User: What is the target, and where does the binder sit?

Advisor: The target is a bacterial PARP-type domain-containing protein, possibly just one domain of it. The site is mostly helical, with tryptophans and charged side chains, bordered by loops and strands. Every structure and binding outcome here is computed, not measured.

User: The binder is a nanobody, and both chains are numbered sequentially, without an antibody scheme.

Target: MALFFSGKTTCPLCGKMIEEGDAMVAFSAFLRSEHRLGRFSDAAFHESCFRASPEGAEAEALYAEWNAIWDARPRGVPWAEAEAWGKKANALFDEIAERADLPKPRTSDL

Starting nanobody: QVQLVETGGGLVQAGGSLRLSCVASGGGFRVFNVGWFRQAPGKERDFVAGIFISPGETYYQDSVKGRFTISRDNAKNTVYLQMNSLKPEDTAVYYCKAVWSSLDRPGETYDVWGRGTLVTVSS

The two are predicted to dock like this:
Amino acid sequence: MALFFSGKTTCPLCGKMIEEGDAMVAFSAFLRSEHRLGRFSDAAFHESCFRASPEGAEAEALYAEWNAIWDARPRGVPWAEAEAWGKKANALFDEIAERADLPKPRTSDL
Amino acid sequence: QVQLVETGGGLVQAGGSLRLSCVASGGGFRVFNVGWFRQAPGKERDFVAGIFISPGETYYQDSVKGRFTISRDNAKNTVYLQMNSLKPEDTAVYYCKAVWSSLDRPGETYDVWGRGTLVTVSS
Repeated sequence: MALFFSGKTTCPLCGKMIEEGDAMVAFSAFLRSEHRLGRFSDAAFHESCFRASPEGAEAEALYAEWNAIWDARPRGVPWAEAEAWGKKANALFDEIAERADLPKPRTSDL
Repeated sequence: QVQLVETGGGLVQAGGSLRLSCVASGGGFRVFNVGWFRQAPGKERDFVAGIFISPGETYYQDSVKGRFTISRDNAKNTVYLQMNSLKPEDTAVYYCKAVWSSLDRPGETYDVWGRGTLVTVSS
């Protein structure tokens, strides 16, 4: 699924626009914004910028875990059934994502 | 707590278009999915369209496929329902429903409904 933003997309890592034809890496929304890897959620990047980033590989691996869970979804079912399955899938991924957010660098941030 | 507010309802001629918005407000939350439902007078509340915020997969009631489009703008915490080729049978109060969790309580999910917005399609 392409990002829903219309028109031009800016790479958050370099601040420059991603042009038609640029090699890019994109993630749909999969993490809360305050997660330590949250900057990779619902965003697109120049592939070179992404591959150079110190946390890019970790974010990519975590996104693959989300995709694996989501790929097990039931297909061709009514919305109510998809919603119920989605609640279970999101709860499972939340546990995985929160474990990846630990340990936090500051204990005084209460 | 997440609160949802629907806007964009009103009176429109058959064949016309409206765009409904469902805006989520509150602090410290993540929304997993949003559904649009509608309730016509004397009828039960029926599903119209739904979207999972990640990865963006959409679902539609058969009677609205090709006429309605659900979409999202995560930066604005908003889900839209673009309604084209409207028919008098689309007249209803439209509600959005979200499944969400707070950032402080991962793994706990909650349902929330908006208050609804009236759509009237005249012949």

What does N33T in CDR1 do?

Advisor: Predicted affinity increases, and this candidate becomes the parent, the design that new substitutions build on. Like the asparagine, Thr33 rests against target Trp79. Its methyl group may suit that ring better. Binder Phe52 also gains contact with target Gly86, and binder Ser101 forms a hydrogen bond to target Asp94.

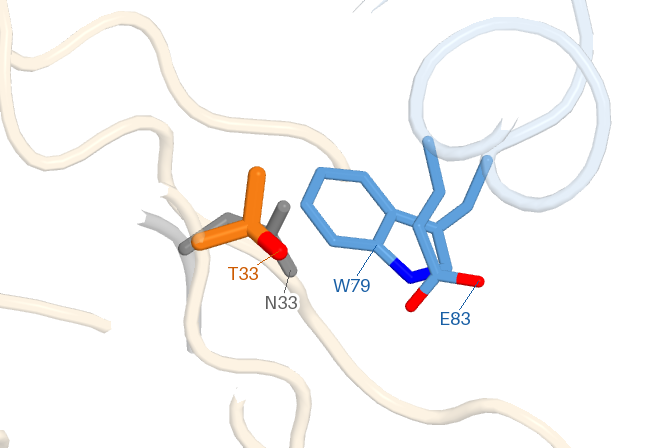
N33T near target Trp79 and Glu83, with the old side chain gray, the new one orange and target residues blue. The close-ups each come from a single predicted structure, whose polar contacts are dashed; the discussion ignores those that don't recur across predictions.

User: And R30K, also in CDR1?

Advisor: Predicted affinity is essentially unchanged, so the parent stays. Lysine keeps the arginine's salt bridge to target Asp94 and its contact with Arg32, but loses the target's Leu31 and the hydrogen bond to Asn90. Either long, positive side chain seems adequate here.

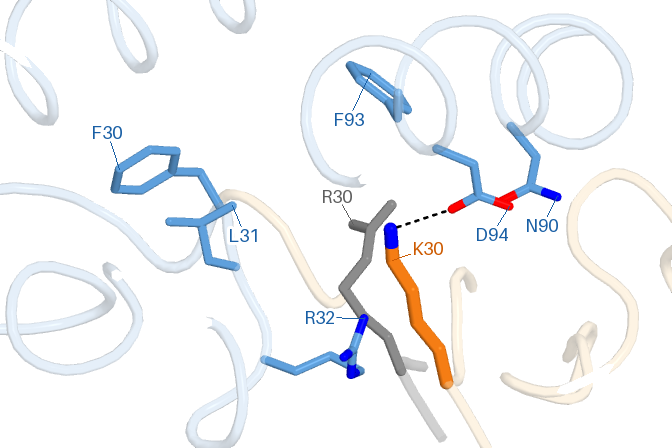
R30K with target Leu31, Arg32, Asn90 and Asp94.

User: What about G56D in CDR2?

Advisor: The candidate is expected to be a weaker binder and is set aside. Neither residue makes lasting contact with the target, yet the pose shifts and binder Ser54 loses its hydrogen bond to target Ser28. Replacing a flexible glycine may disturb the loop.

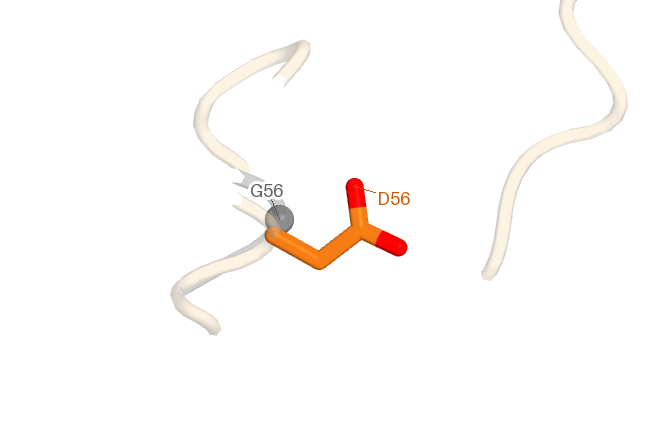
G56D, with no target residue close enough to draw.

User: How does L103R in CDR3 fare?

Advisor: It is predicted to stabilize the complex and joins N33T in the parent. Both leucine and arginine lie against target Arg32. The substitution brings two positive charges together, normally a penalty, so the contacts do not explain the gain.

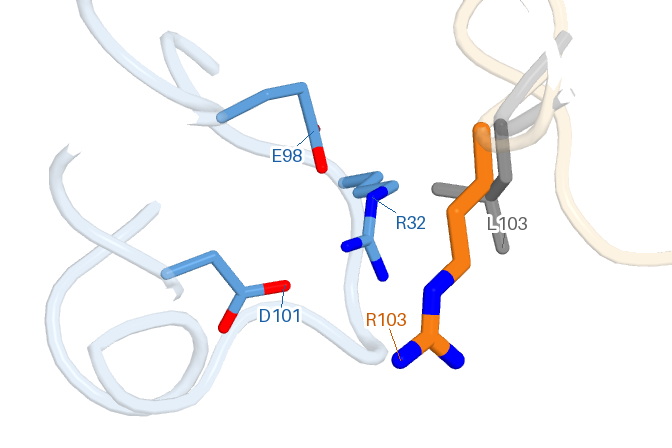
L103R with target Arg32, Glu98 and Asp101.

User: And R105S, along the same loop?

Advisor: Predicted affinity holds about level, and the parent is kept. Neither side chain engages the target consistently, which probably explains why losing the charge matters so little.

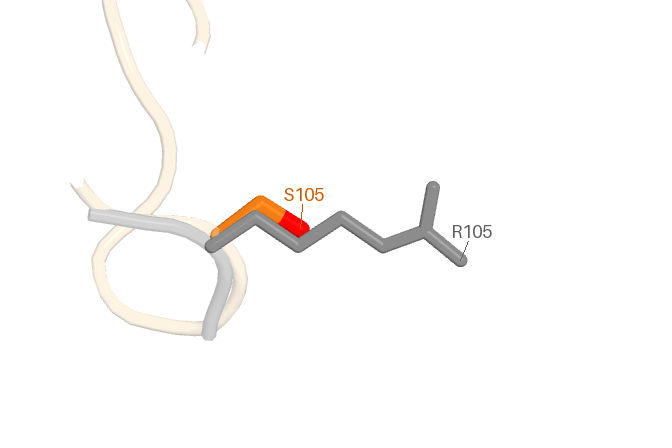
R105S, with no target residue near enough to show.

User: What does G56D do on this parent?

Advisor: Predicted affinity decreases again, and the candidate is dropped. Asp56 still finds no partner, while binder Ser54 loses its hydrogen bond to target Trp66 and binder Phe52 leaves target Gly86. The cost appears to be indirect.

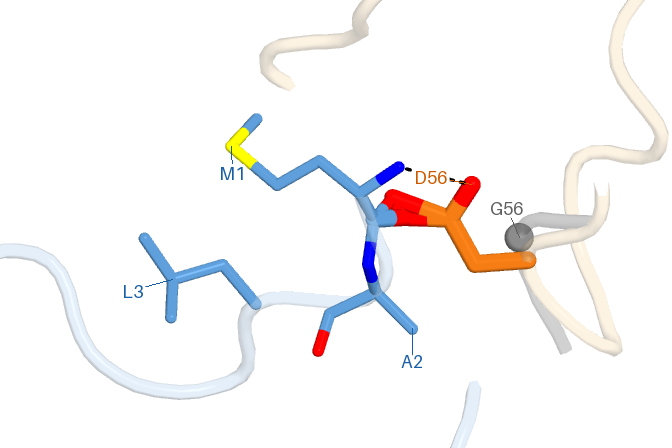
G56D with target Met1, Ala2 and Leu3.

User: And G56D/S101V, adding a CDR3 substitution?

Advisor: The pair is predicted to destabilize the complex and is not kept. Binder Ser101 hydrogen-bonds to target Asp94, whereas valine has no hydroxyl and only grazes Asp94 and Asn90. Asp56 stays clear of the target. Since G56D alone is unfavorable, this candidate cannot establish the valine's share.

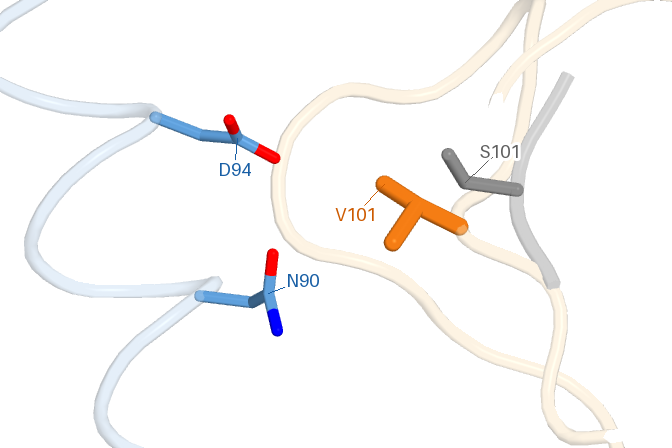
S101V with target Asn90 and Asp94.

User: What about I53F/G56D, both in CDR2?

Advisor: This is expected to be a weaker binder, so the parent stands. Binder Ile53 only brushes target Ala29. In a shifted pose, Phe53 meets target Leu3 and its backbone hydrogen-bonds to target Arg73, while Asp56 remains unpaired. Binder Phe52 loses target Trp79. The new contacts apparently fail to compensate, though neither substitution can take the blame alone.

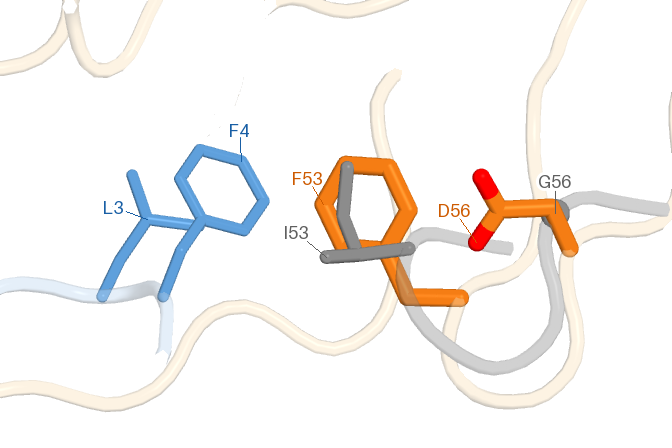
I53F/G56D with target Leu3 and Phe4.

User: What happens with F52G in CDR2?

Advisor: Predicted affinity decreases sharply, and the candidate is discarded. Binder Phe52 nestles among target Trp70, Trp79, Ala82 and Gly86. Glycine keeps none of those contacts, and the pose moves. The ring likely anchors the nanobody by filling this hydrophobic patch.

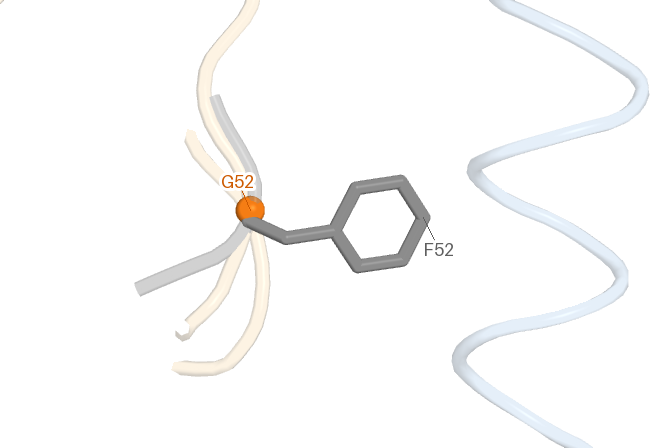
F52G, with no target residue within drawing range.

User: And S101V by itself?

Advisor: It is predicted to destabilize the complex, so serine stays. Valine again trades the hydrogen bond to target Asp94 for glancing contact with Asp94 and Asn90. With the substitution isolated, it seems that this carboxylate prefers a hydrogen-bond donor to a nonpolar neighbor.

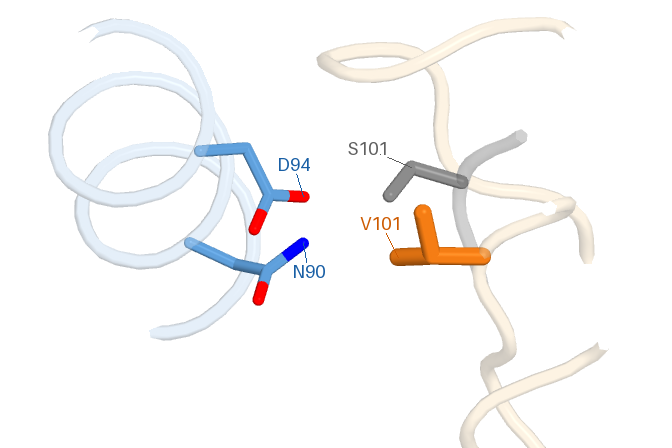
S101V beside target Asn90 and Asp94.

User: How about G56D/T109L, in CDR2 and CDR3?

Advisor: The candidate is expected to be a stronger binder, and both substitutions enter the parent. Binder Thr109 hardly reaches target Lys87 and Ala91, but leucine settles against both and against Asn90, plausibly covering the alanine and the lysine's hydrocarbon stem. Asp56 still has no partner. Because G56D alone lowers predicted affinity on the same parent, leucine is the likely source of the gain. Elsewhere, binder Arg72 gains a salt bridge to target Asp42, and binder Arg30 gives up its bridge to target Asp94.

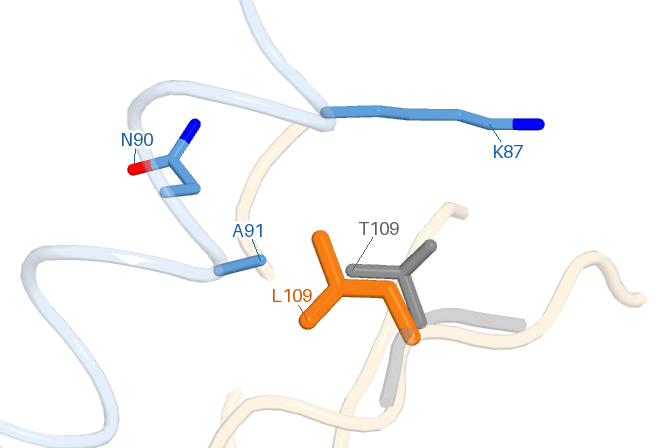
T109L with target Lys87, Asn90 and Ala91.

User: What does G50T/S101G do to CDR2 and CDR3?

Advisor: Predicted affinity decreases steeply, and the parent is retained. Binder Gly50 sits at the edge of target Trp79, where threonine might be crowded, and Gly101 lacks the hydroxyl that bonds to target Asp94. The candidate has no reliable modelled arrangement, so both explanations are tentative.

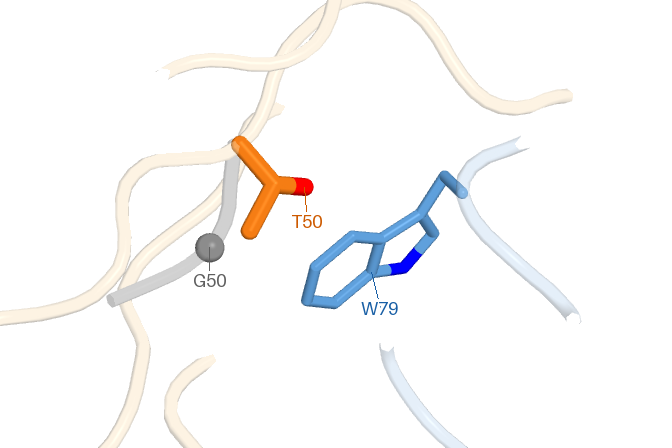
G50T with target Trp79.

User: And S54N/E57L in CDR2?

Advisor: This is expected to be a much weaker binder and is not adopted. Binder Ser54 hydrogen-bonds to target Ser28 and Trp66, while asparagine only skims Trp66. Binder Glu57 lies against target Trp70 and forms a salt bridge with Arg73, while leucine keeps just an uncharged contact with Arg73. The pose shifts, and either loss could contribute.

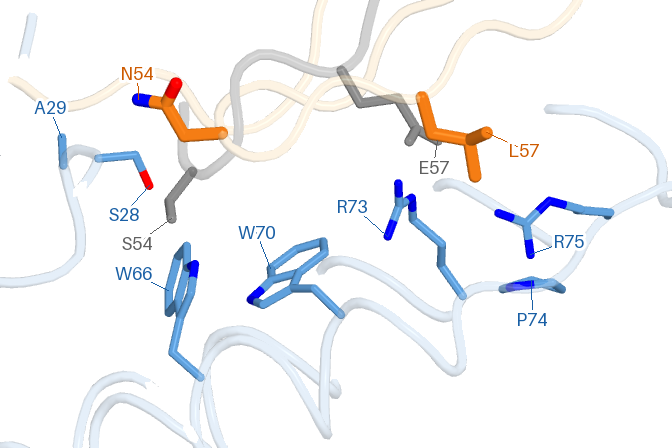
S54N/E57L with target Ser28, Trp66, Trp70 and Arg73.

User: What about R103L/G107R in CDR3?

Advisor: The pair is predicted to destabilize the complex greatly and is left behind. Leu103 still touches target Arg32, but undoes an earlier favorable substitution. Arg107 replaces glycine's backbone hydrogen bond to target Asp94 with salt bridges to Asp94 and Glu98. These look attractive, yet binder Arg30 loses its hold on target Phe30 and Leu31. The two substitutions' shares cannot be separated.

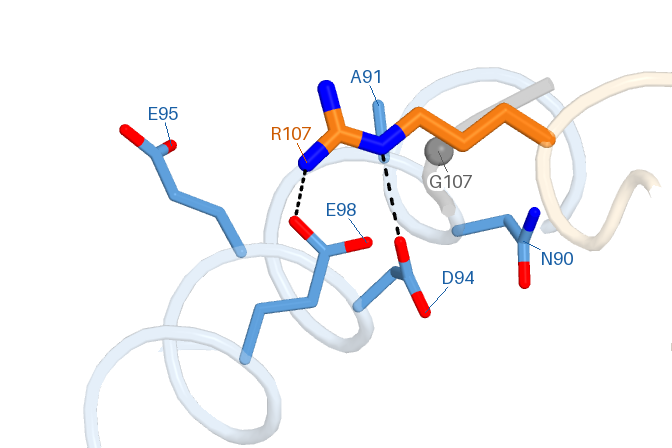
G107R with target Asp94, Glu95 and Glu98.

User: And G35R/K97A, in CDR1 and CDR3?

Advisor: Predicted affinity decreases by a wide margin, so the parent remains. The salt bridge to target Glu83 passes from binder Lys97 to Arg35, which also presses against target Trp79, a residue the glycine scarcely reaches. Ala97 contacts nothing steadily, and binder Val99 loses Glu83. Moving the charge may crowd this area, but neither substitution is tested alone.

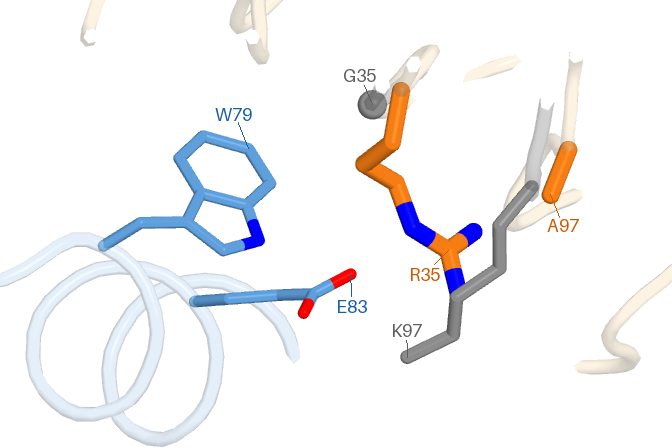
G35R/K97A with target Trp79 and Glu83.

User: How does I53Y in CDR2 fare?

Advisor: It is expected to be a far weaker binder, and isoleucine stays. Tyrosine loses the light contact with target Ala29 and gains no other, while binder Ser54 loses its hydrogen bond to target Ser28. So small a direct loss hardly explains the drop, and isoleucine may instead help shape the loop.

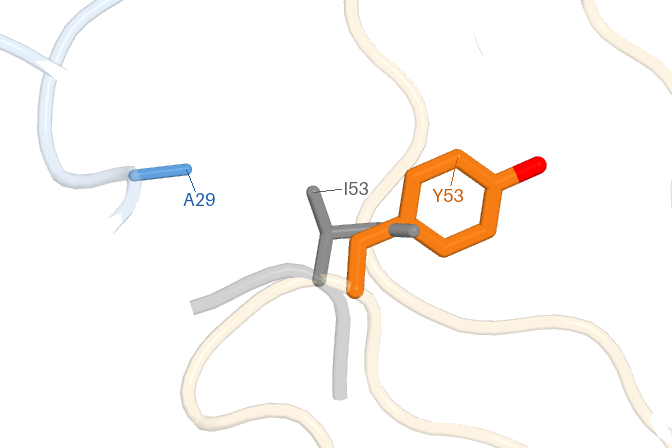
I53Y with target Ala29.

User: What does R30P in CDR1 do?

Advisor: Proline is predicted to destabilize the complex severely and is rejected. In this parent, binder Arg30 hydrogen-bonds to the backbone of target Ala29 and Phe30 and lies along Phe30, Leu31 and Arg32. Proline keeps only the Arg32 contact. Given that lysine is tolerated in an earlier parent, the position probably needs reach, positive charge or a less constrained backbone.

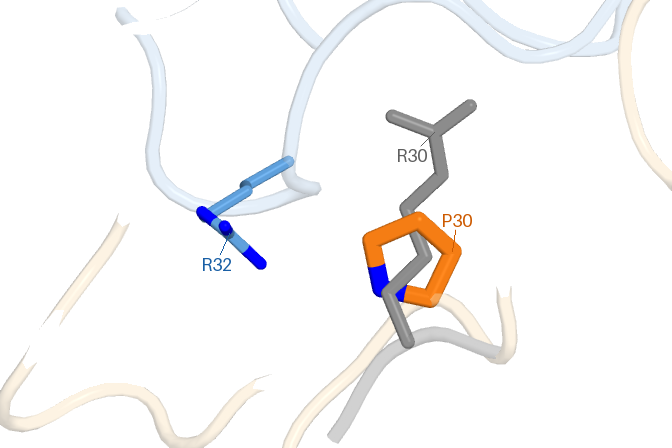
R30P with target Arg32.

User: And G50S/G107D, in CDR2 and CDR3?

Advisor: Predicted affinity decreases drastically, leaving the parent in place. Serine adds bulk beside target Trp79, and aspartate puts a negative charge where binder Gly107's backbone bonds to target Asp94. Crowding and repulsion are both plausible, but the candidate's placement is too uncertain to tell.

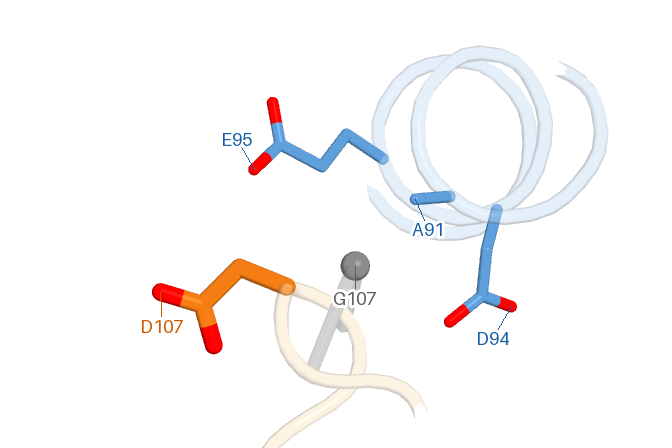
G107D laid onto the parent's pose, with target Ala91, Asp94 and Glu95.

User: Which design is best overall?

Advisor: N33T/G56D/L103R/T109L is expected to be a much stronger binder than the start, and its interface is modelled with confidence.

Its sequence: QVQLVETGGGLVQAGGSLRLSCVASGGGFRVFTVGWFRQAPGKERDFVAGIFISPDETYYQDSVKGRFTISRDNAKNTVYLQMNSLKPEDTAVYYCKAVWSSRDRPGELYDVWGRGTLVTVSS

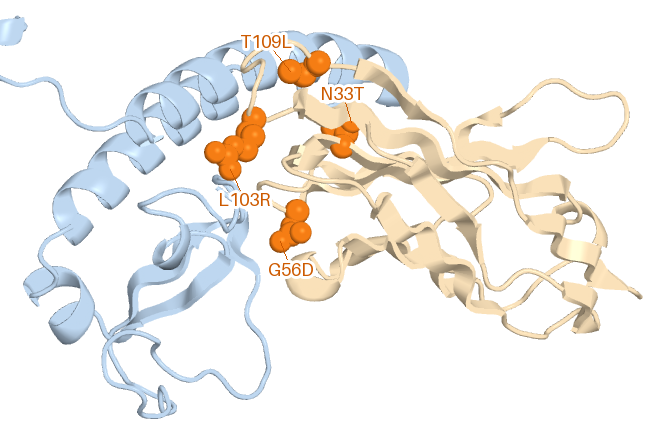
The final complex, with the target pale blue, the binder pale orange and side chains that differ from the start as orange spheres.

User: What does this target want from a binder?

Advisor: The predictions favor an aromatic ring at binder position 52 against target Trp70 and Trp79, threonine at 33 beside Trp79, and leucine at 109 over target Lys87, Asn90 and Ala91. Around these, they favor a long, positive side chain at binder position 30, a hydroxyl at 101 for target Asp94 and, for unclear reasons, arginine at 103.

They also support keeping binder Ser54 for target Ser28 and Trp66, Glu57 for target Arg73, Lys97 for target Glu83, and the binder's glycines at 35, 50 and 107, although that evidence comes only from paired substitutions. Binder position 105 tolerates serine.

The predictions argue against glycine at binder position 52, proline at 30, valine at 101 and aromatic rings at 53. Binder Asp56 is unfavorable alone, despite its place in the best design. New salt bridges are no guarantee of higher predicted affinity when existing contacts are lost along the way.